# Designing a minibinder against a FeoA family protein

How does a small protein hold on to a surface that mixes exposed backbone, greasy side chains and charges of both signs? This site on a bacterial FeoA family protein poses that problem: covering nonpolar atoms pays, but any polar group that loses its water needs a new partner. All structures and binding effects described here are computed, and none is measured.

Target sequence: MAEVQDRTLRDVAIGDTATVRRLTGEGALKRHIMDMGITKGTSVFVRKVAPLGDPIEVTVRGYELSLRKSEAESILIG

Starting minibinder, 75 residues: GISEAELERYLARYARNLDNRDGYLTIPGRRTEPDGSVRPFMILFSRPPSDAPLSAAERAEDLREARRYILDAFQ

Predicted complex (target, then binder):
């Protein structure tokens, strides 16, 4: 049986690429993430993660983006 | 990096956004890679939504965290 789980961008290993499935945040946070171009179907490559897990640096839409871990937790991947 | 003056300006903007219940911060920047190349990057820092107003102590702590986060991102 295939394992089903809600994975977020926080769970993606360094060096891996994931595709955004949907955003779970509300209001302003969700709007800000979408304004950065992170929407359903966007490919996100996790480039590095600071030793304490925050910030997380990703490559998305041709640029690098630093996210805090709480922001990455609002980005479901599929 | 980021100059102290630039950092203070961004933090002031973030503090104003916090007071308006939409605490977020975006900073465009450039970073020199270990191989000497320069790449553009963007910092996003936002506060998770909360039902309660921040106390003065909580606000001060959040601003300190934002400062640390920005400095770390420019490394």
């Amino acid at each position: 049986m295939a394992e089903v789980q809600d994975r977020t961008l926080r769970d993606v290993a360094i060096g891996d690429t994931a595709t955004v499935r949907r955003l779970t945040g509300e209001g302003a946070l969700k709007r800000h993430i979408m304004d950065m171009g992170i929407t359903k179907g966007t490919s996100v490559f996790v480039r590095k993660v600071a030793p304490l897990g925050d910030p997380i640096e990703v490559t998305v839409r041709g640029y690098e983006l630093s996210l805090r871990k709480s922001e990455a937790e609002s980005i479901l991947i599929g | 990096g980021i100059s102290e003056a630039e950092l203070e300006r961004y933090l002031a903007r973030y503090a104003r956004n916090l007071d308006n219940r939409d605490g977020y911060l975006t900073i465009p920047g450039r970073r020199t890679e270990p191989d000497g190349s320069v790449r553009p990057f963007m910092i996003l820092f936002s506060r998770p939504p909360s039902d309660a107003p921040l106390s003065a102590a909580e606000r001060a702590e959040d601003l300190r965290e934002a400062r640390r986060y920005i400095l770390d991102a420019f490394q």

Substitutions are always in the binder. Each variant is built on, and compared with, the working design, the best so far.

## 1. M42E and F45Q

What happens when M42E and F45Q make the binder's second strand more polar?

Prediction: The variant ranks far worse. Originally, M42 rests against target M36 and Y63, and F45 against target R68; afterward, no reliable pose emerges. Lost nonpolar packing is a plausible cause, though neither substitution is tested alone.

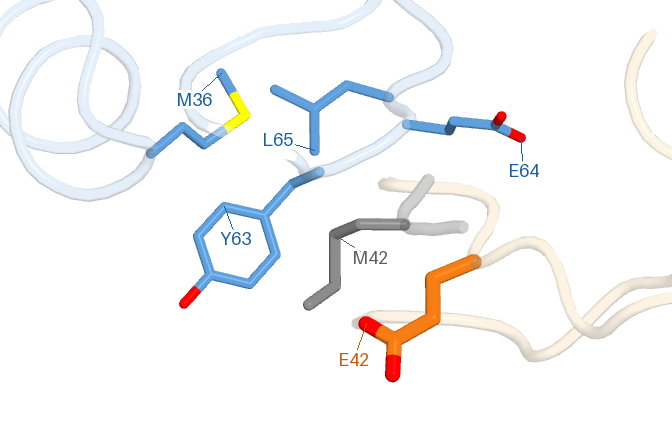
M42E beside target M36, Y63, E64 and L65, with the old side chain gray, the new one orange and target residues blue. Each close-up shows one of several predicted models, with close polar atoms joined by dashes; some don't hold up in repeat predictions, and the text doesn't count them.

## 2. N20E, F41K and M42I

What about N20E in the first helix, with F41K and M42I in the second strand?

Prediction: Computed binding goes up sharply, and all three carry forward. K41 keeps the phenylalanine's packing against target E64 and adds a salt bridge to target E57. I42 trades target M36 for L65 while retaining backbone hydrogen bonds to target E64 and S66. Position 20 makes no lasting contact either way. The new charge pair and isoleucine's preference for strands may both contribute.

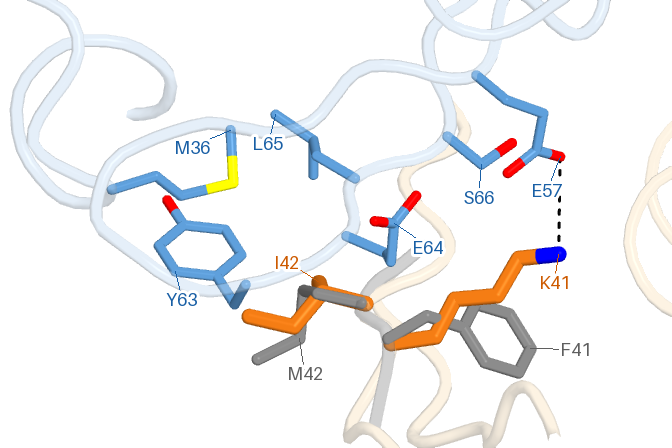
M42I and F41K with target M36, E57 and Y63 through S66.

## 3. Y69W

How does a larger aromatic ring, Y69W, fare in the second helix?

Prediction: It ranks far worse. Y69 lies against target D54, P55 and S66 through R68, hydrogen-bonding to the backbone of target S66 and L67. Tryptophan leaves the binder's placement uncertain, perhaps because it cannot reproduce that combination of ring and hydroxyl.

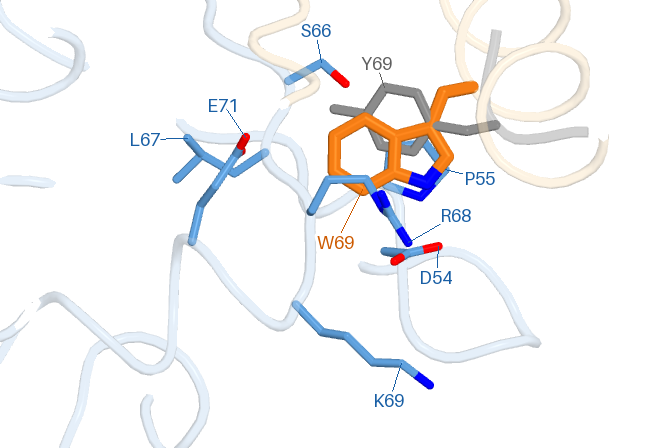
Y69W laid onto the earlier design's pose, near target D54, P55 and S66 through K69.

## 4. S46Q

What if S46Q lengthens a polar side chain on the second strand?

Prediction: Computed binding falls steeply. S46 hydrogen-bonds to target E71 and has backbone hydrogen bonds with target R68 and E71. Glutamine yields no dependable complex, suggesting that this arrangement needs a short side chain.

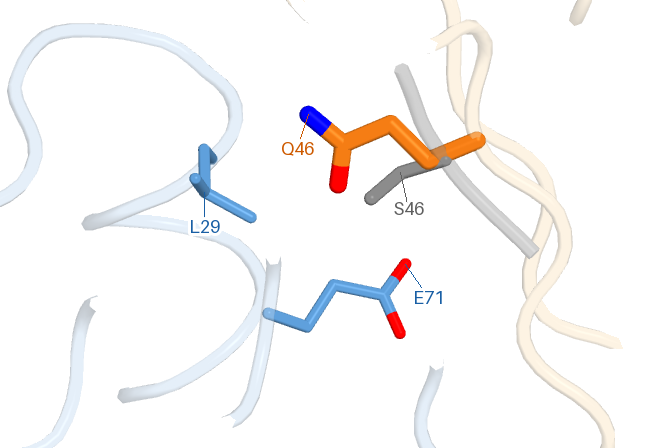
S46Q beside target L29 and E71.

## 5. I42Y, F45L and Y69Q

Suppose I42Y and F45L on the strand accompany Y69Q on the helix. Which way does the ranking move?

Prediction: The variant ranks far worse. Y42 keeps the backbone pairing but exchanges target L65 for M36. L45 only grazes target R68, where phenylalanine packed. Q69 still reaches target P55 and R68 but loses tyrosine's bonds to the target backbone. Any of these changes could contribute.

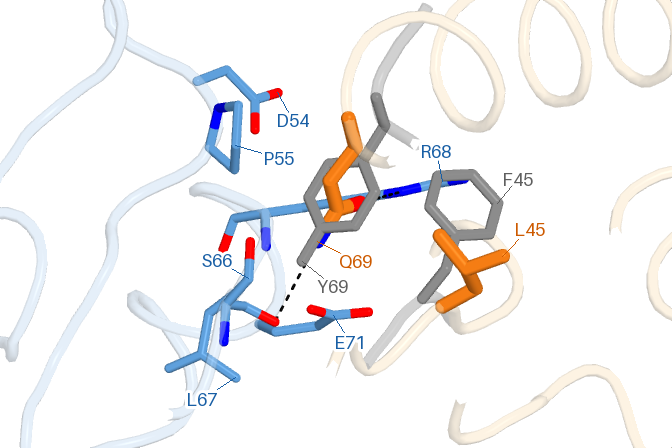
Y69Q and F45L near target D54, P55, S66 through R68 and E71.

## 6. R31E

What does a charge reversal on the first strand, R31E, do?

Prediction: Computed binding goes down. R31 sits against the like-charged target R47 but pairs with target E64. E31 instead pairs with target R47, as does binder E33, while approaching target E57. Repulsion there, plus the lost bridge, may outweigh the gains.

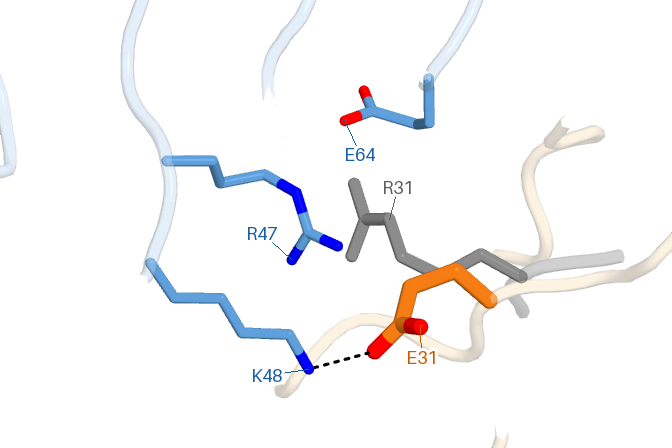
R31E with target R47, K48 and E64.

## 7. L44N and A73E

How do L44N on the second strand and A73E on the second helix fare together?

Prediction: They are predicted to be very harmful. L44 packs against target E71, whereas N44 hydrogen-bonds to target H32 and E71 and touches target M36. E73 gives up alanine's contact with target P55 and nears the acidic target E57. The added hydrogen bonds may not repay the cost of shedding water and crowding like charges.

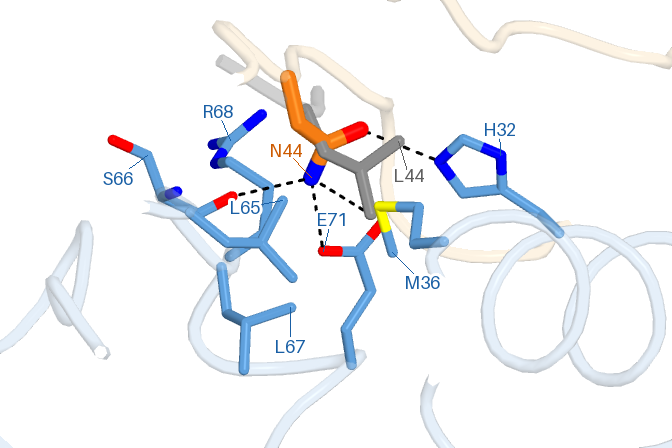
L44N among target H32, M36, L65 through R68 and E71.

## 8. S46H and A73H

What if S46H and A73H replace two small side chains with rings?

Prediction: The pair ranks far worse. S46 bonds to target E71 and A73 touches target P55, but the histidine variant finds no convincing pose. Crowding at either position is possible.

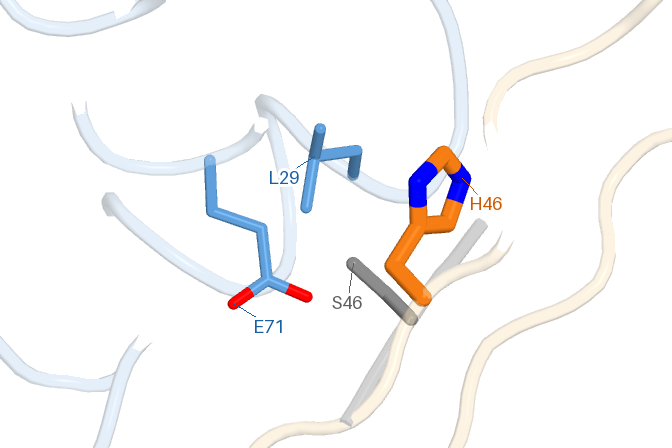
S46H beside target L29 and E71.

## 9. S46D and Y69I

Where does a short acid, S46D, combined with Y69I, leave the design?

Prediction: Computed binding drops greatly. D46 contacts target L29 and H32, but keeps only a backbone hydrogen bond to target E71. I69 touches target P55 and R68 without tyrosine's bonds to the backbone. Both losses could matter, despite a new salt bridge from binder D62 to target R68.

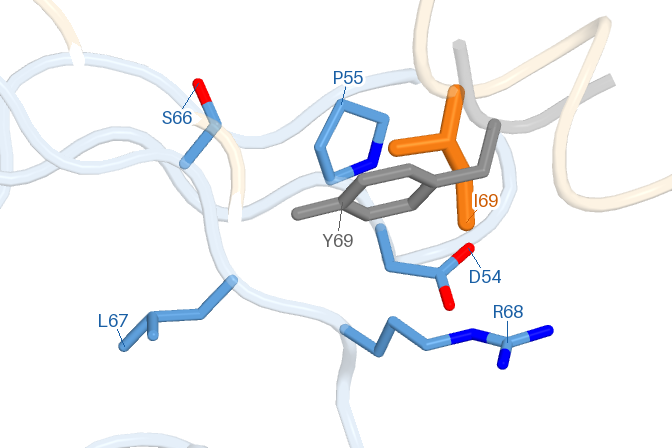
Y69I with target D54, P55 and S66 through R68.

## 10. R13E

What follows from reversing a charge on the first helix with R13E?

Prediction: The variant ranks far better and becomes the working design. Neither side chain steadily touches the target, so direct contacts do not explain this. Elsewhere, binder D62 gains a salt bridge to target R68, binder R39 and S46 gain packing against target G62 and E71 respectively, and binder R31 loses its bridge to target E64. An indirect effect on charge balance or the fold is possible.

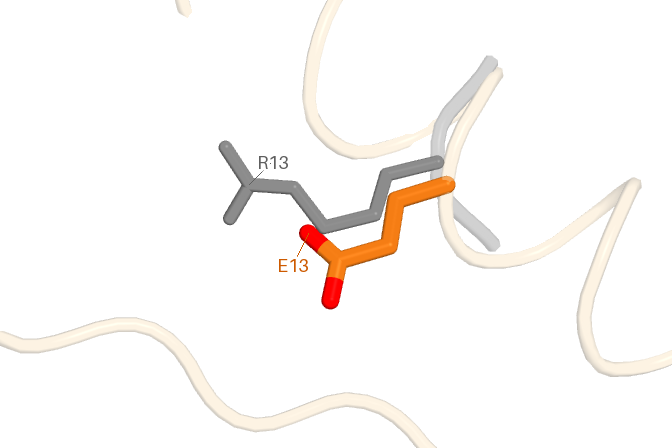
R13E, with no target residue close enough to draw.

## 11. R21G and D72Q

How about R21G in a loop, together with D72Q in the second helix?

Prediction: The pair is predicted to be helpful, and both are kept. D72 touches target P55; Q72 also reaches target A50. Position 21 has no stable contact before or after, while binder T26 gains packing against target H32. A longer, neutral side chain at 72 may suit that target loop, but its share is not isolated.

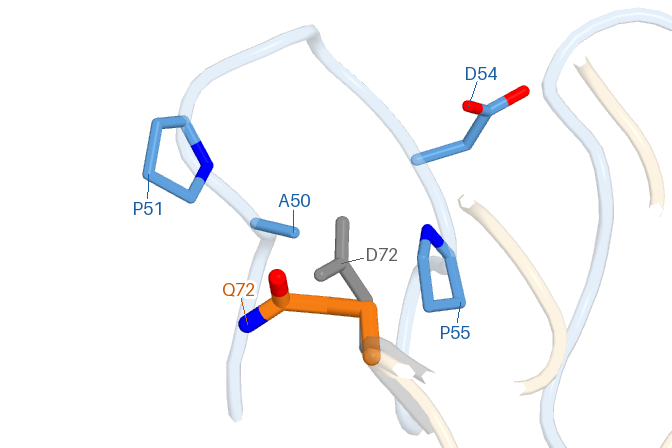
D72Q near target A50, P51, D54 and P55.

## 12. S46R

What does a positive charge, S46R, bring to the second strand?

Prediction: Computed binding goes far down. Serine nestles against target L29 and E71. Arginine could in principle pair with that glutamate, yet no trustworthy pose results. Fit seems to matter more here than complementary charge.

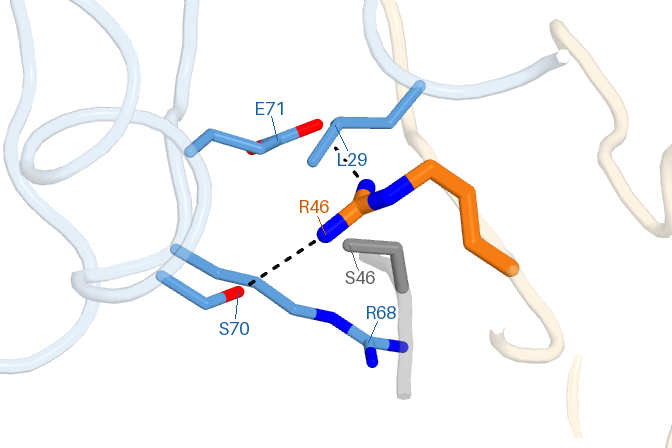
S46R with target L29, R68, S70 and E71.

## 13. Y69L

How does a purely nonpolar side chain, Y69L, compare with tyrosine?

Prediction: It ranks far worse. Y69 now hydrogen-bonds to the backbone of target S66, L67 and R68, which leucine's side chain cannot do. That, along with the missing ring, may explain why the complex is no longer modelled with confidence.

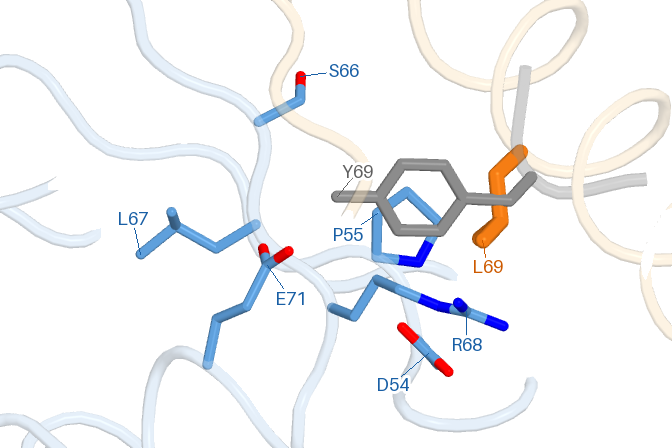
Y69L near target D54, P55, S66 through R68 and E71.

## 14. R31F, L44W and Y69I

What if R31F and L44W put rings on both strands, alongside Y69I?

Prediction: The combination is predicted to be strongly harmful. F31 keeps arginine's packing against target R47 and E64. W44 adds target H32, M36 and L67 to leucine's contacts with target L29, I33 and E71. However, I69 lacks tyrosine's hydrogen bonds, and binder Y24 loses target A28 and L29. Broader contact at one position apparently cannot offset the rest.

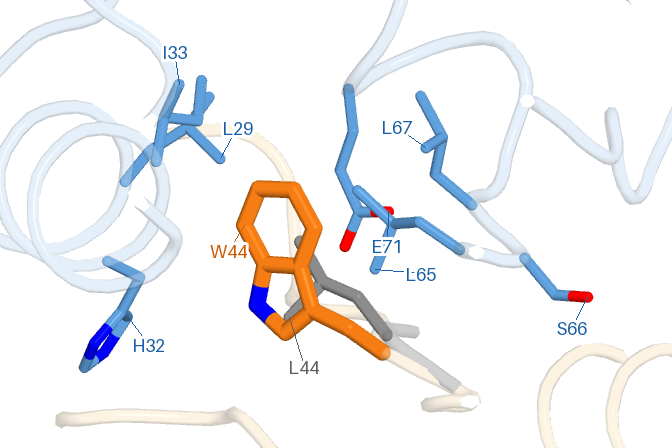
L44W among target L29, H32, I33, L65 through L67 and E71.

## 15. K41R and Y69L

What happens when the charge-preserving K41R accompanies Y69L?

Prediction: The variant ranks far worse. Without a credible pose, it is unclear whether R41 could keep lysine's bridge to target E57. Y69L alone causes a large predicted loss, so this says little about arginine.

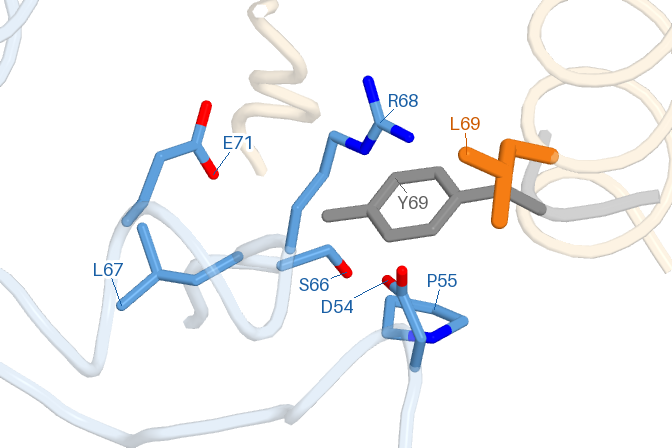
Y69L beside target D54, P55, S66 through R68 and E71.

## 16. L44A

What does trimming a second-strand side chain with L44A do?

Prediction: Computed binding falls sharply. A44 keeps the backbone bond to target S66 and touches target M36, but loses leucine's packing against target L29, I33 and E71. Binder Y24 and T26 also lose contacts with the target helix. Backbone pairing alone appears insufficient.

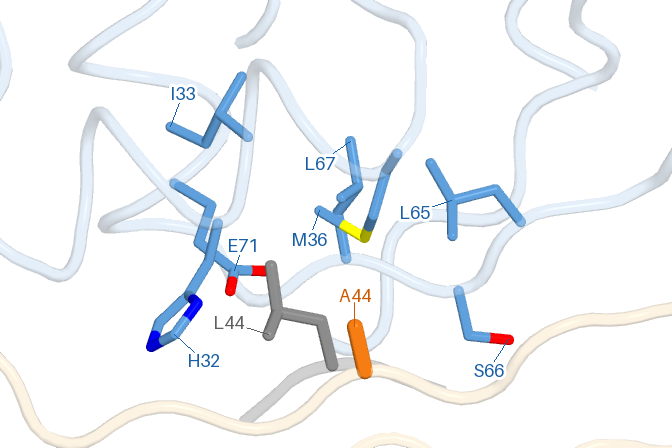
L44A with target H32, I33, M36, L65 through L67 and E71.

## 17. K41F, L44A and Y69I

How does restoring phenylalanine with K41F combine with L44A and Y69I?

Prediction: The trio ranks far worse. It removes the side chains that bridge to target E57, pack against target I33 and bond to the target backbone, and the binder has no well-defined placement. L44A might suffice to explain this, given its effect alone.

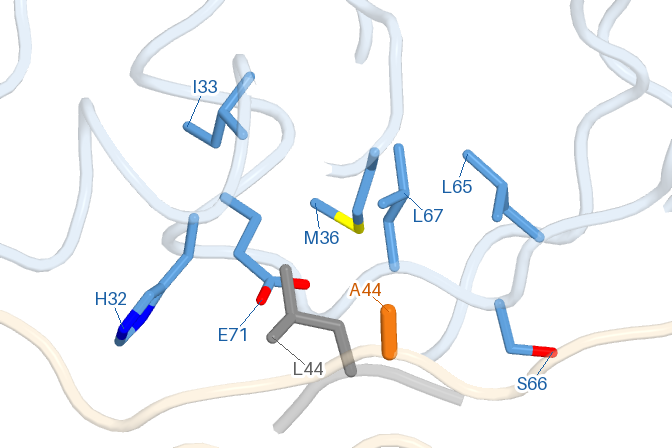
L44A near target H32, I33, M36, L65 through L67 and E71.

## 18. Y24K and R68Y

What if Y24K on the first strand and R68Y on the second helix swap where a ring and a positive charge sit?

Prediction: The exchange is predicted to be very harmful. Binder Y24 covers target A28, L29 and H32, while binder R68 touches target L52 and forms a salt bridge with target D54. The variant cannot be placed reliably, and either loss could be responsible.

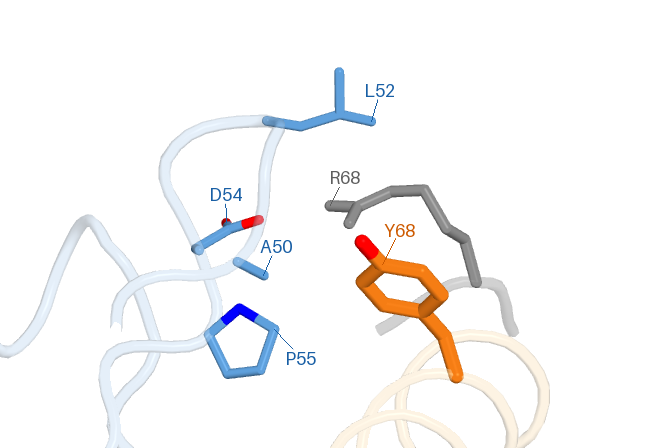
Binder R68Y beside target A50, L52, D54 and P55.

## 19. K41Y and P48D

What comes of K41Y on the second strand with P48D in the following loop?

Prediction: Computed binding goes down steeply. Y41 still packs against target E64 but loses the bridge to target E57. D48 gives up proline's contact with target R68 and only brushes target L29. New bridges from binder R31 to target E57 and E64 apparently do not compensate.

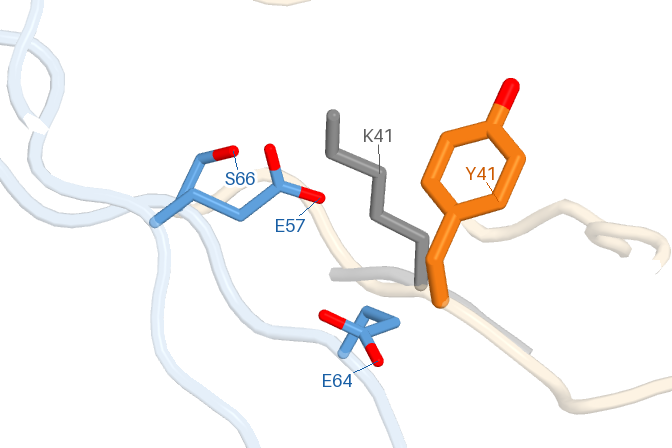
K41Y with target E57, E64 and S66.

## What the target asks of a binder

The best design overall is variant 11, which carries R13E, N20E, R21G, F41K, M42I and D72Q. It ranks far better than the start, and its interface is predicted with confidence.

Final sequence: GISEAELERYLAEYARNLDEGDGYLTIPGRRTEPDGSVRPKIILFSRPPSDAPLSAAERAEDLREARRYILQAFQ

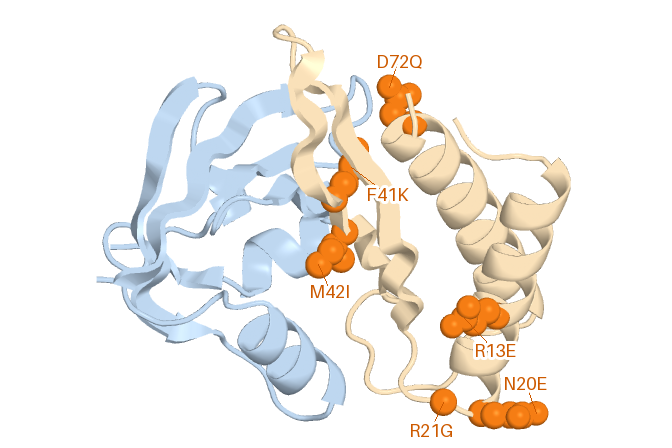
The final complex, with the target pale blue, the binder pale orange and side chains that differ from the start as orange spheres.

The predictions favor a binder strand whose backbone, at positions 40, 42 and 44, pairs with target E64 and S66. Single substitutions give the clearest support to three side chains: a medium-sized nonpolar leucine at 44 against target L29 and I33, a small hydrogen-bonding serine at 46 beside target E71, and a tyrosine at 69 that both packs against target P55 and bonds to the target backbone. At 31, arginine is favored over glutamate.

With less certainty, because they change in groups, the predictions favor lysine at 41 near target E57, isoleucine at 42, an aromatic ring at 24, arginine at binder 68 near target D54, and glutamine at 72. Away from the interface, glutamate at 13 is strongly favored over arginine, for reasons the contacts leave open.

The changes to avoid, on this computed evidence, are enlarging binder S46, trimming L44 and replacing Y69. An extra salt bridge or a broader contact is no assurance of better predicted binding when existing packing and hydrogen bonds are lost along the way.